Interviewer: The target is a DUF4911 domain-containing protein from Aquificota: MLDDDLLERLSHPPRKSVNLMVKVDPSKLNFISMVVDGHGRIALPRTRSGKQGILDFLTSPDFVDDLYLILDDIKKNYDPTLEIVKDLGDNWLEAVT

The starting minibinder is: SLSVEEIAERIAKVDVNDLDTFVELAEQLAELAEQEAEEDPENAKLYRFMAKEARLLAEYAREAIFKGKVNENLVEILKYHFSDVAWAFLKLQQ

Predicted starting complex, target first:
Amino acid sequence: MLDDDLLERLSHPPRKSVNLMVKVDPSKLNFISMVVDGHGRIALPRTRSGKQGILDFLTSPDFVDDLYLILDDIKKNYDPTLEIVKDLGDNWLEAVT
Amino acid sequence: SLSVEEIAERIAKVDVNDLDTFVELAEQLAELAEQEAEEDPENAKLYRFMAKEARLLAEYAREAIFKGKVNENLVEILKYHFSDVAWAFLKLQQ
């Protein structure tokens, strides 16, 4: 659980970051990353595994719905294999150890 | 030198006009995390991960400044993710 006092000092309600782990066709990873990055900076892409086609998308609770819409559009029109695997934001420290 | 709590307090006041301050503060947290990794072998991997994450956030900010593409969305995302790193740091110190 995040330290509520620290979050209050940041002048925001206690809301957690969102880090969506997304699996894509590895050959399409760079284009998908660029497409999401170009949509008004509502998410910041990071490659977790280029070989396995794993991307992280760093975003906020305010933008995550827009991110889902963009990813759904990509799935429908470009990469049918795209899957949202999980949100790492709630347990990112444990997930990355 | 600033504590993690002082860094987090200053990060909370960053806006689109002073994202270079975010870069400085994120780099400072990364340095603190690397120092703790040397002093705490049991948690060294976690501290190094925090340093890497803080530097990633600084890289996003630096790129946006260079390209002239700083906006409120970027600042919000950076602040949310930085608060997670700072919180994890403080949790390990407890």

Designer: All structures and binding outcomes here come from computation, not measurement.

Interviewer: How do the binder substitutions F49->H, L74->Y and I77->L fare?

Designer: Predicted affinity decreases sharply. In the starting binder, F49 on helix 3 meets target W92 and V96. On helix 4, L74 touches target L44, and I77 nestles among I42, L44, L58, T59 and F63. These largely hydrophobic contacts may be disrupted, but the candidate cannot be placed reliably.

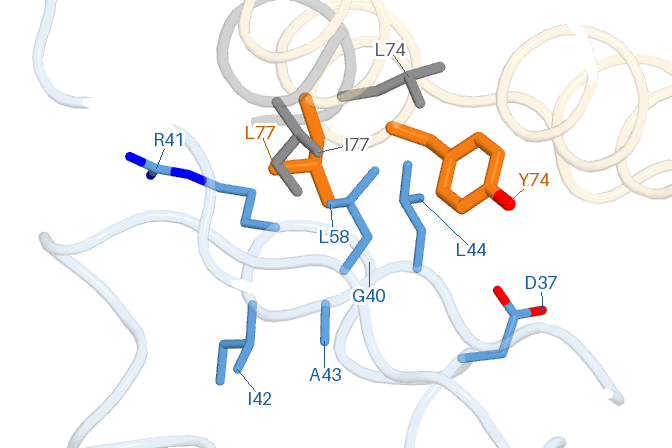
I77->L and L74->Y near target I42, L44 and L58, with old side chains gray, new ones orange and target residues blue. The close-ups each come from a single predicted structure, whose polar contacts are dashed; the text follows the consensus of the predictions, so the two can differ.

Interviewer: What about A12->F, E76->S and I77->V?

Designer: This candidate ranks lower than the start, and its placement is uncertain. Binder A12, on helix 1, has no stable contact, while E76 hydrogen-bonds to target S60. Shortening both E76 and I77 may loosen the fit around target F63.

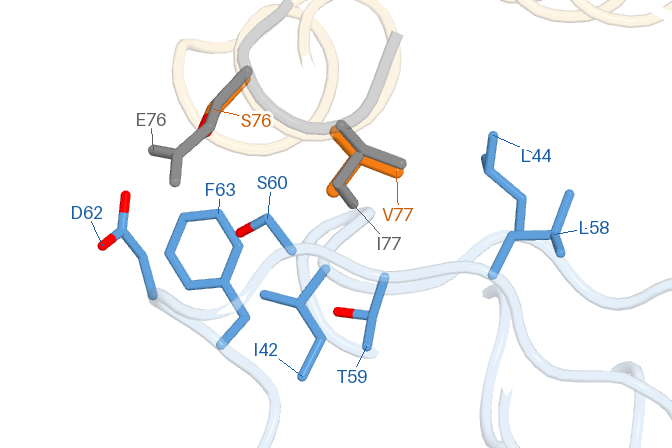
I77->V and E76->S near target L58, S60 and F63.

Interviewer: And W87->E alone?

Designer: It is predicted to be harmful. Binder W87, on helix 4, has no persistent target partner in the start, and the candidate has no dependable pose, so the contacts do not explain the loss.

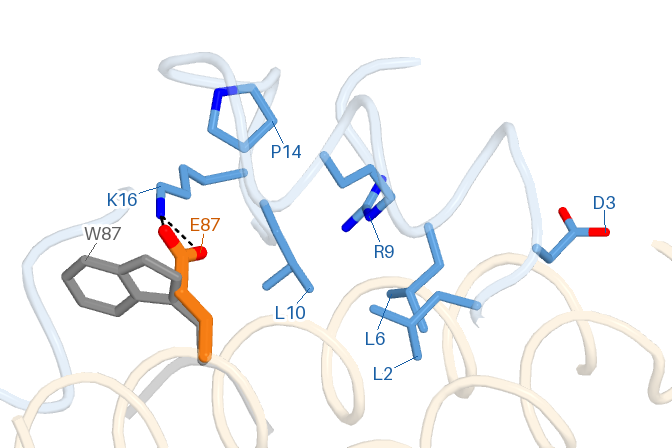
W87->E near target L6, R9, L10 and P14.

Interviewer: What happens with E63->D and A86->R?

Designer: The pair is predicted to be neutral and is not kept. These positions, on helices 3 and 4, make no lasting target contact before or after, which may explain the tolerance.

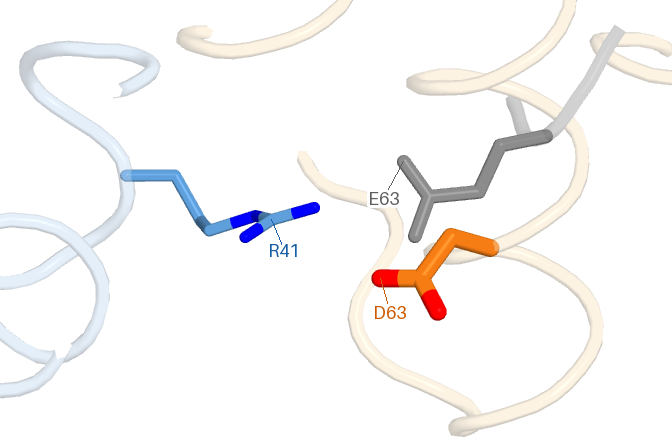
E63->D near target R41.

Interviewer: How about F49->W with L78->A?

Designer: It scores below the start, with no trustworthy pose. Tryptophan may crowd target W92 and V96, where phenylalanine fits. Binder L78 only grazes target L44, though trimming it could affect the binder's own packing.

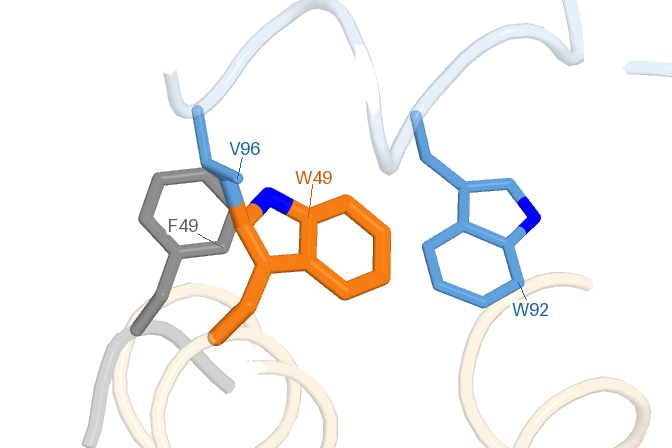
F49->W beside target W92 and V96.

Interviewer: And Y80->Q, A86->I and L90->K, all on helix 4?

Designer: Predicted affinity decreases. Of the original residues, only Y80 engages the target, along R15 to S17 and at S60 and P61. The new arrangement is uncertain, and no single substitution can be blamed.

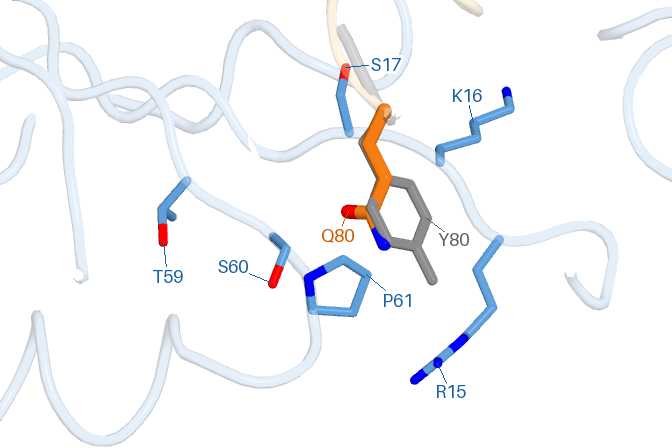
Y80->Q near target K16, S17 and S60, with the candidate laid onto the earlier pose.

Interviewer: What do A64->F and L78->I do?

Designer: They rank about level with the start, which remains the running best. Binder A64 skims target R41, whereas phenylalanine rests against L44. Position 78 only brushes L44 either way. The added hydrophobic contact comes with gains and losses elsewhere.

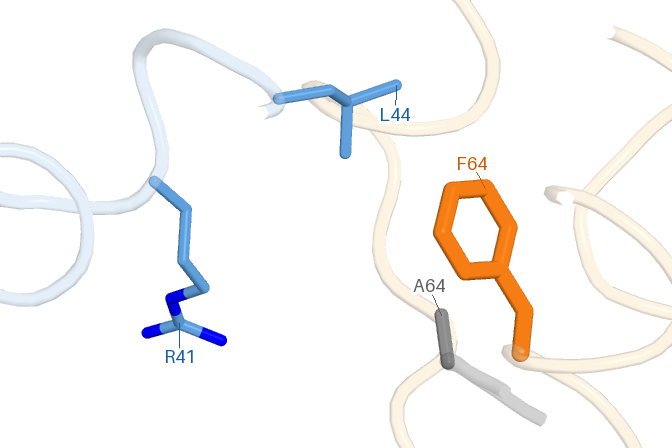
A64->F near target R41 and L44.

Interviewer: What about Y80->G?

Designer: Predicted affinity increases, making this the running best. Glycine gives up the tyrosine's broad contact and just brushes target K16 and S17. The binder shifts: its L46 reaches target L2 and V96, and its K91 backbone hydrogen-bonds to target R9. Removing the ring plausibly lets helix 4 settle better.

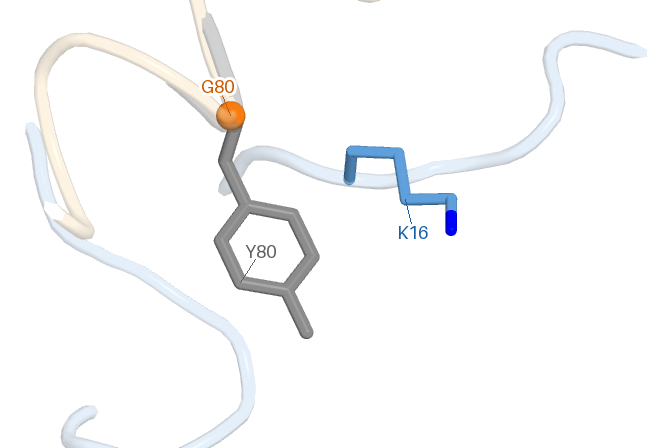
Y80->G near target K16, with the old binder laid onto the new pose.

Interviewer: On that background, how do L46->F, L74->W and K91->Y fare?

Designer: They score far below the running best, with no reliable placement. Bulky aromatics may not fit where binder L46 meets target L2 and V96, or where L74 meets target L44. K91 bonds through its backbone, so its side chain's role is unclear.

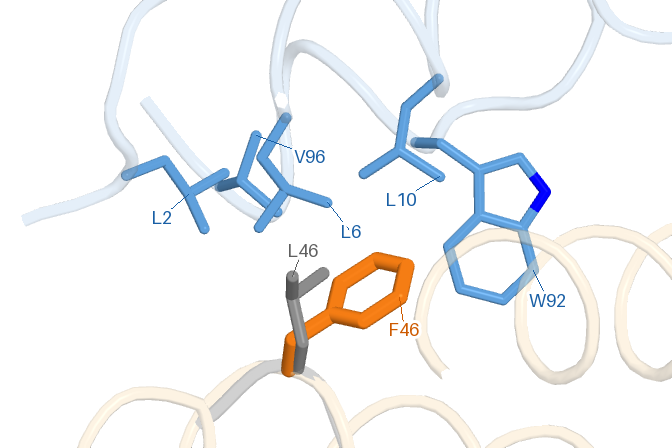
L46->F near target L2 and V96, with the candidate laid onto the earlier pose.

Interviewer: And D84->P?

Designer: It is predicted to be strongly deleterious. Binder D84 hydrogen-bonds to the backbone of target K16 and S17, and to the S17 side chain. Proline cannot make those bonds and may also distort helix 4, though the resulting pose is unresolved.

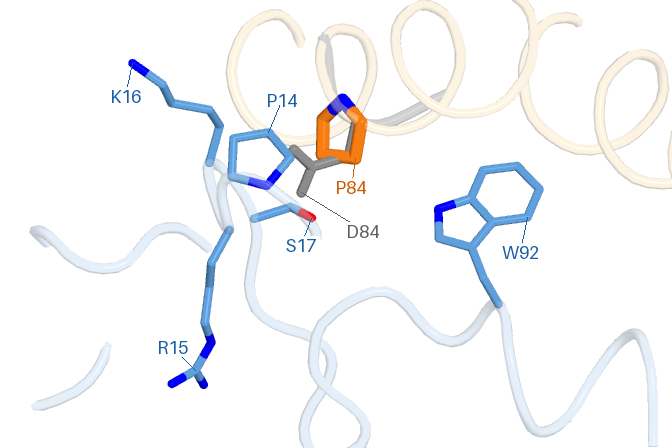
D84->P near target K16 and S17, with the candidate laid onto the earlier pose.

Interviewer: What comes of Y60->D, F82->I and V85->L?

Designer: This candidate ranks far higher and becomes the running best. On helix 3, aspartate keeps the contact with target L44 and trades tyrosine's hydrogen bond to the P45 backbone for a salt bridge with R46. The binder's K69 backbone also gains a bond to target R41. Positions 82 and 85 lack steady contacts before and after, so the charge pairing is a plausible cause, but it is not isolated.

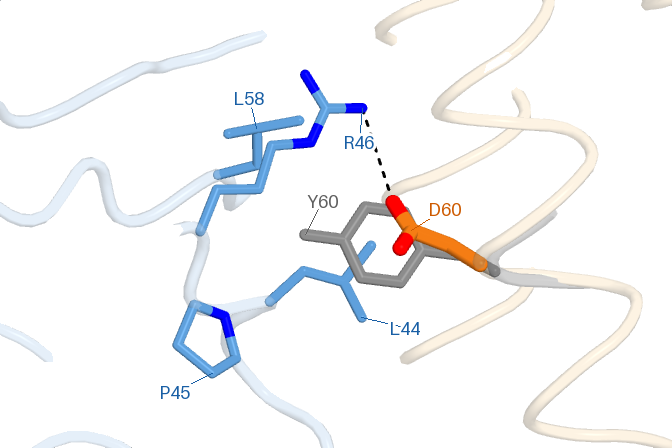
Y60->D near target L44, P45 and R46.

Interviewer: How about D60->M with N73->I?

Designer: Predicted affinity decreases steeply. Methionine touches target L44 and L58 but forfeits the R46 salt bridge. On helix 4, isoleucine still meets target I42 and F63 but loses asparagine's hydrogen bond to the G40 backbone. The binder's neighboring loop also loses its bonds to target G40 and R41. Hydrophobic contact seems a poor replacement for these polar links.

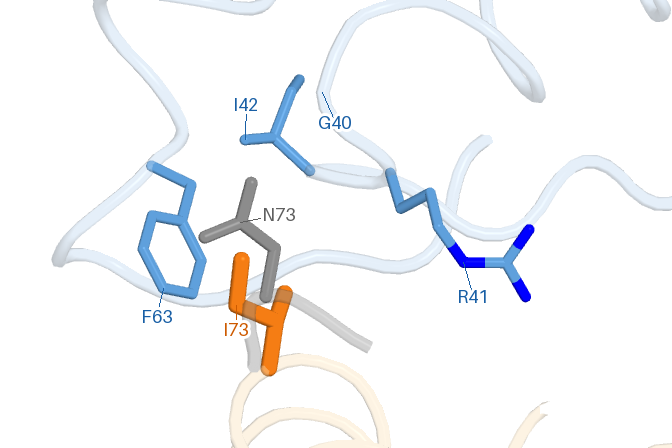
N73->I near target G40, I42 and F63.

Interviewer: And F49->K with D60->E?

Designer: The pair is predicted to be beneficial, and both carry forward. Lysine keeps the contact with target V96 but not W92, while glutamate touches target L44 without the R46 salt bridge. Binder K52 gains a hydrogen bond to the target's T97 backbone, and binder E53 reaches V96. Those gains may outweigh the losses.

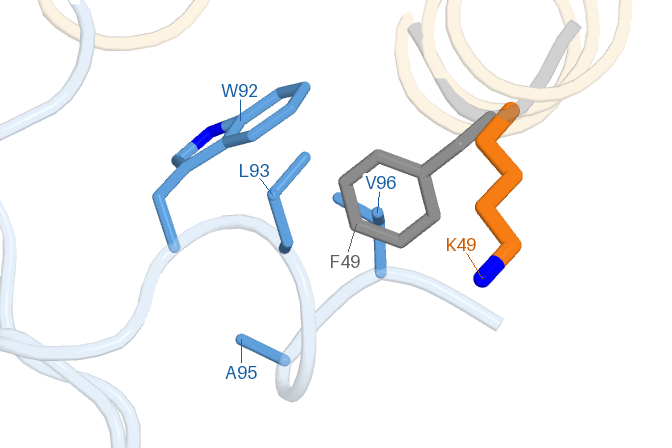
F49->K near target W92 and V96.

Interviewer: What about N73->V and I77->D?

Designer: They rank far lower than the running best, and no clear pose emerges. Valine cannot reproduce asparagine's bond to target G40, and aspartate would put a charge among target I42, L44, L58 and F63, where burial is probably costly.

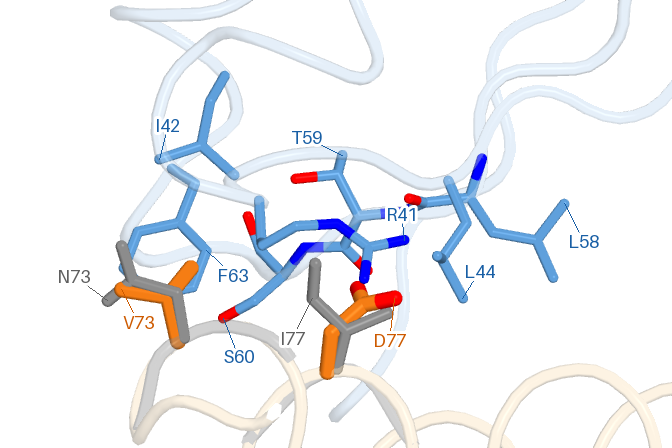
I77->D and N73->V near target I42, L58 and F63, with the candidate laid onto the earlier pose.

Interviewer: How does W87->Y compare?

Designer: It is predicted to be harmless, but is not kept. In the running best, W87 lies against target L10, H12, P13 and P14, while tyrosine retains only P13. Binder E60 gains a salt bridge with target R46, perhaps offsetting losses here and elsewhere.

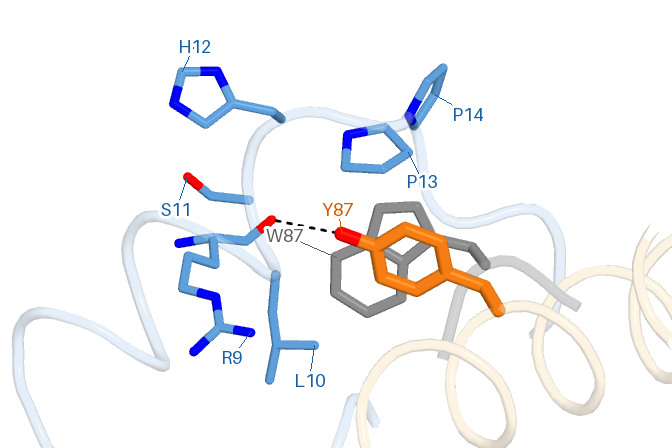
W87->Y near target L10, H12, P13 and P14.

Interviewer: And Q93->F?

Designer: Predicted affinity is essentially unchanged, so glutamine stays. At this end of helix 4, neither side chain holds a contact with the target.

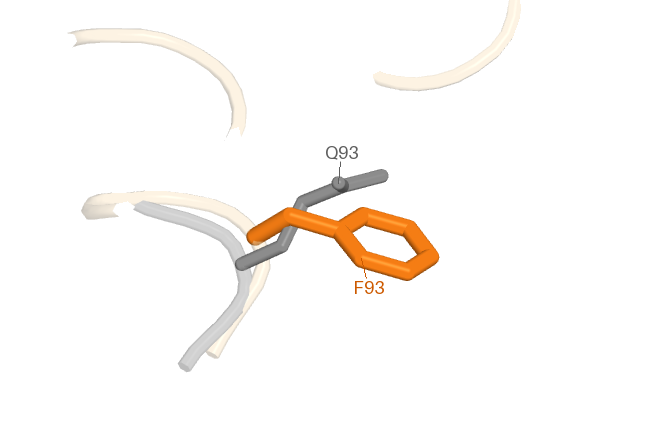
Q93->F, with the old binder laid onto the new pose and no target residue close enough to draw.

Interviewer: What do M50->L, D84->P and W87->Y do together?

Designer: They score below the running best. The pose shifts, and position 50 on helix 3 gains contact with target W92, while Y87 keeps only target L10. Proline loses aspartate's hydrogen bonds to target K16 and S17. It is the likeliest cause, since alone it is predicted to be harmful and W87->Y neutral.

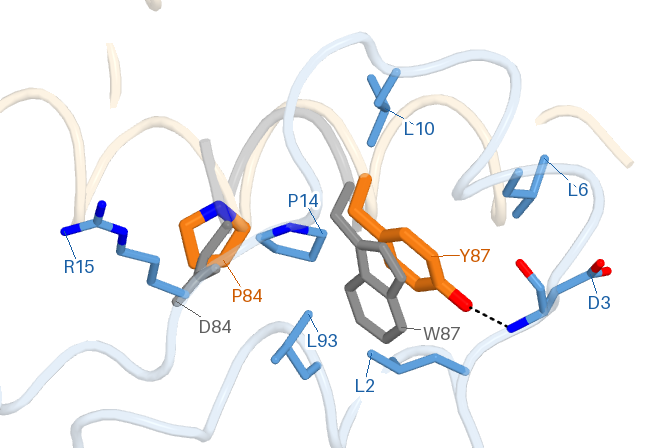
W87->Y and D84->P near target L10, P14 and R15, with the old binder laid onto the new pose.

Interviewer: Which candidate ranks highest overall?

Designer: The one carrying F49->K, Y60->E, Y80->G, F82->I and V85->L, which scores far above the start: SLSVEEIAERIAKVDVNDLDTFVELAEQLAELAEQEAEEDPENAKLYRKMAKEARLLAEEAREAIFKGKVNENLVEILKGHISDLAWAFLKLQQ

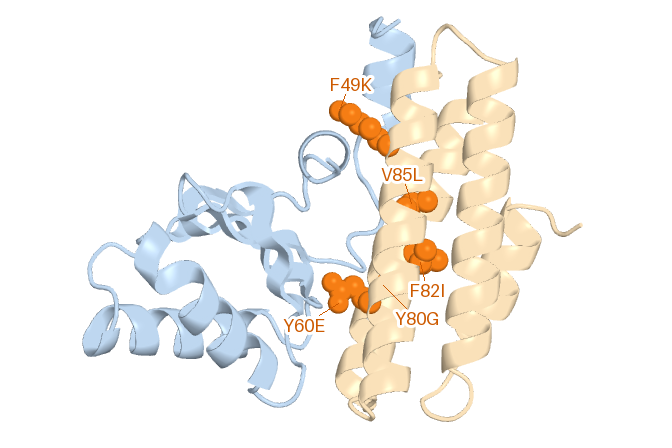
The final complex, with the target pale blue, the binder pale orange and side chains differing from the start as orange spheres.

Interviewer: What does this target want from a binder?

Designer: The predictions favor a hydrophobic center flanked by hydrogen bonds. Binder I77 fills the patch around target L44, L58 and F63, while binder N73, H81 and D84 bond to the target's backbone. They also favor glycine over tyrosine at binder position 80 and an aromatic residue at 87. Acidic residues at 53 and 60 appear to suit the area around target R46, though a salt bridge from 60 is not always present.

Avoid proline at 84. On the weaker evidence of combined substitutions, also avoid charge at 77, large aromatics at 74 and hydrophobic replacements for N73.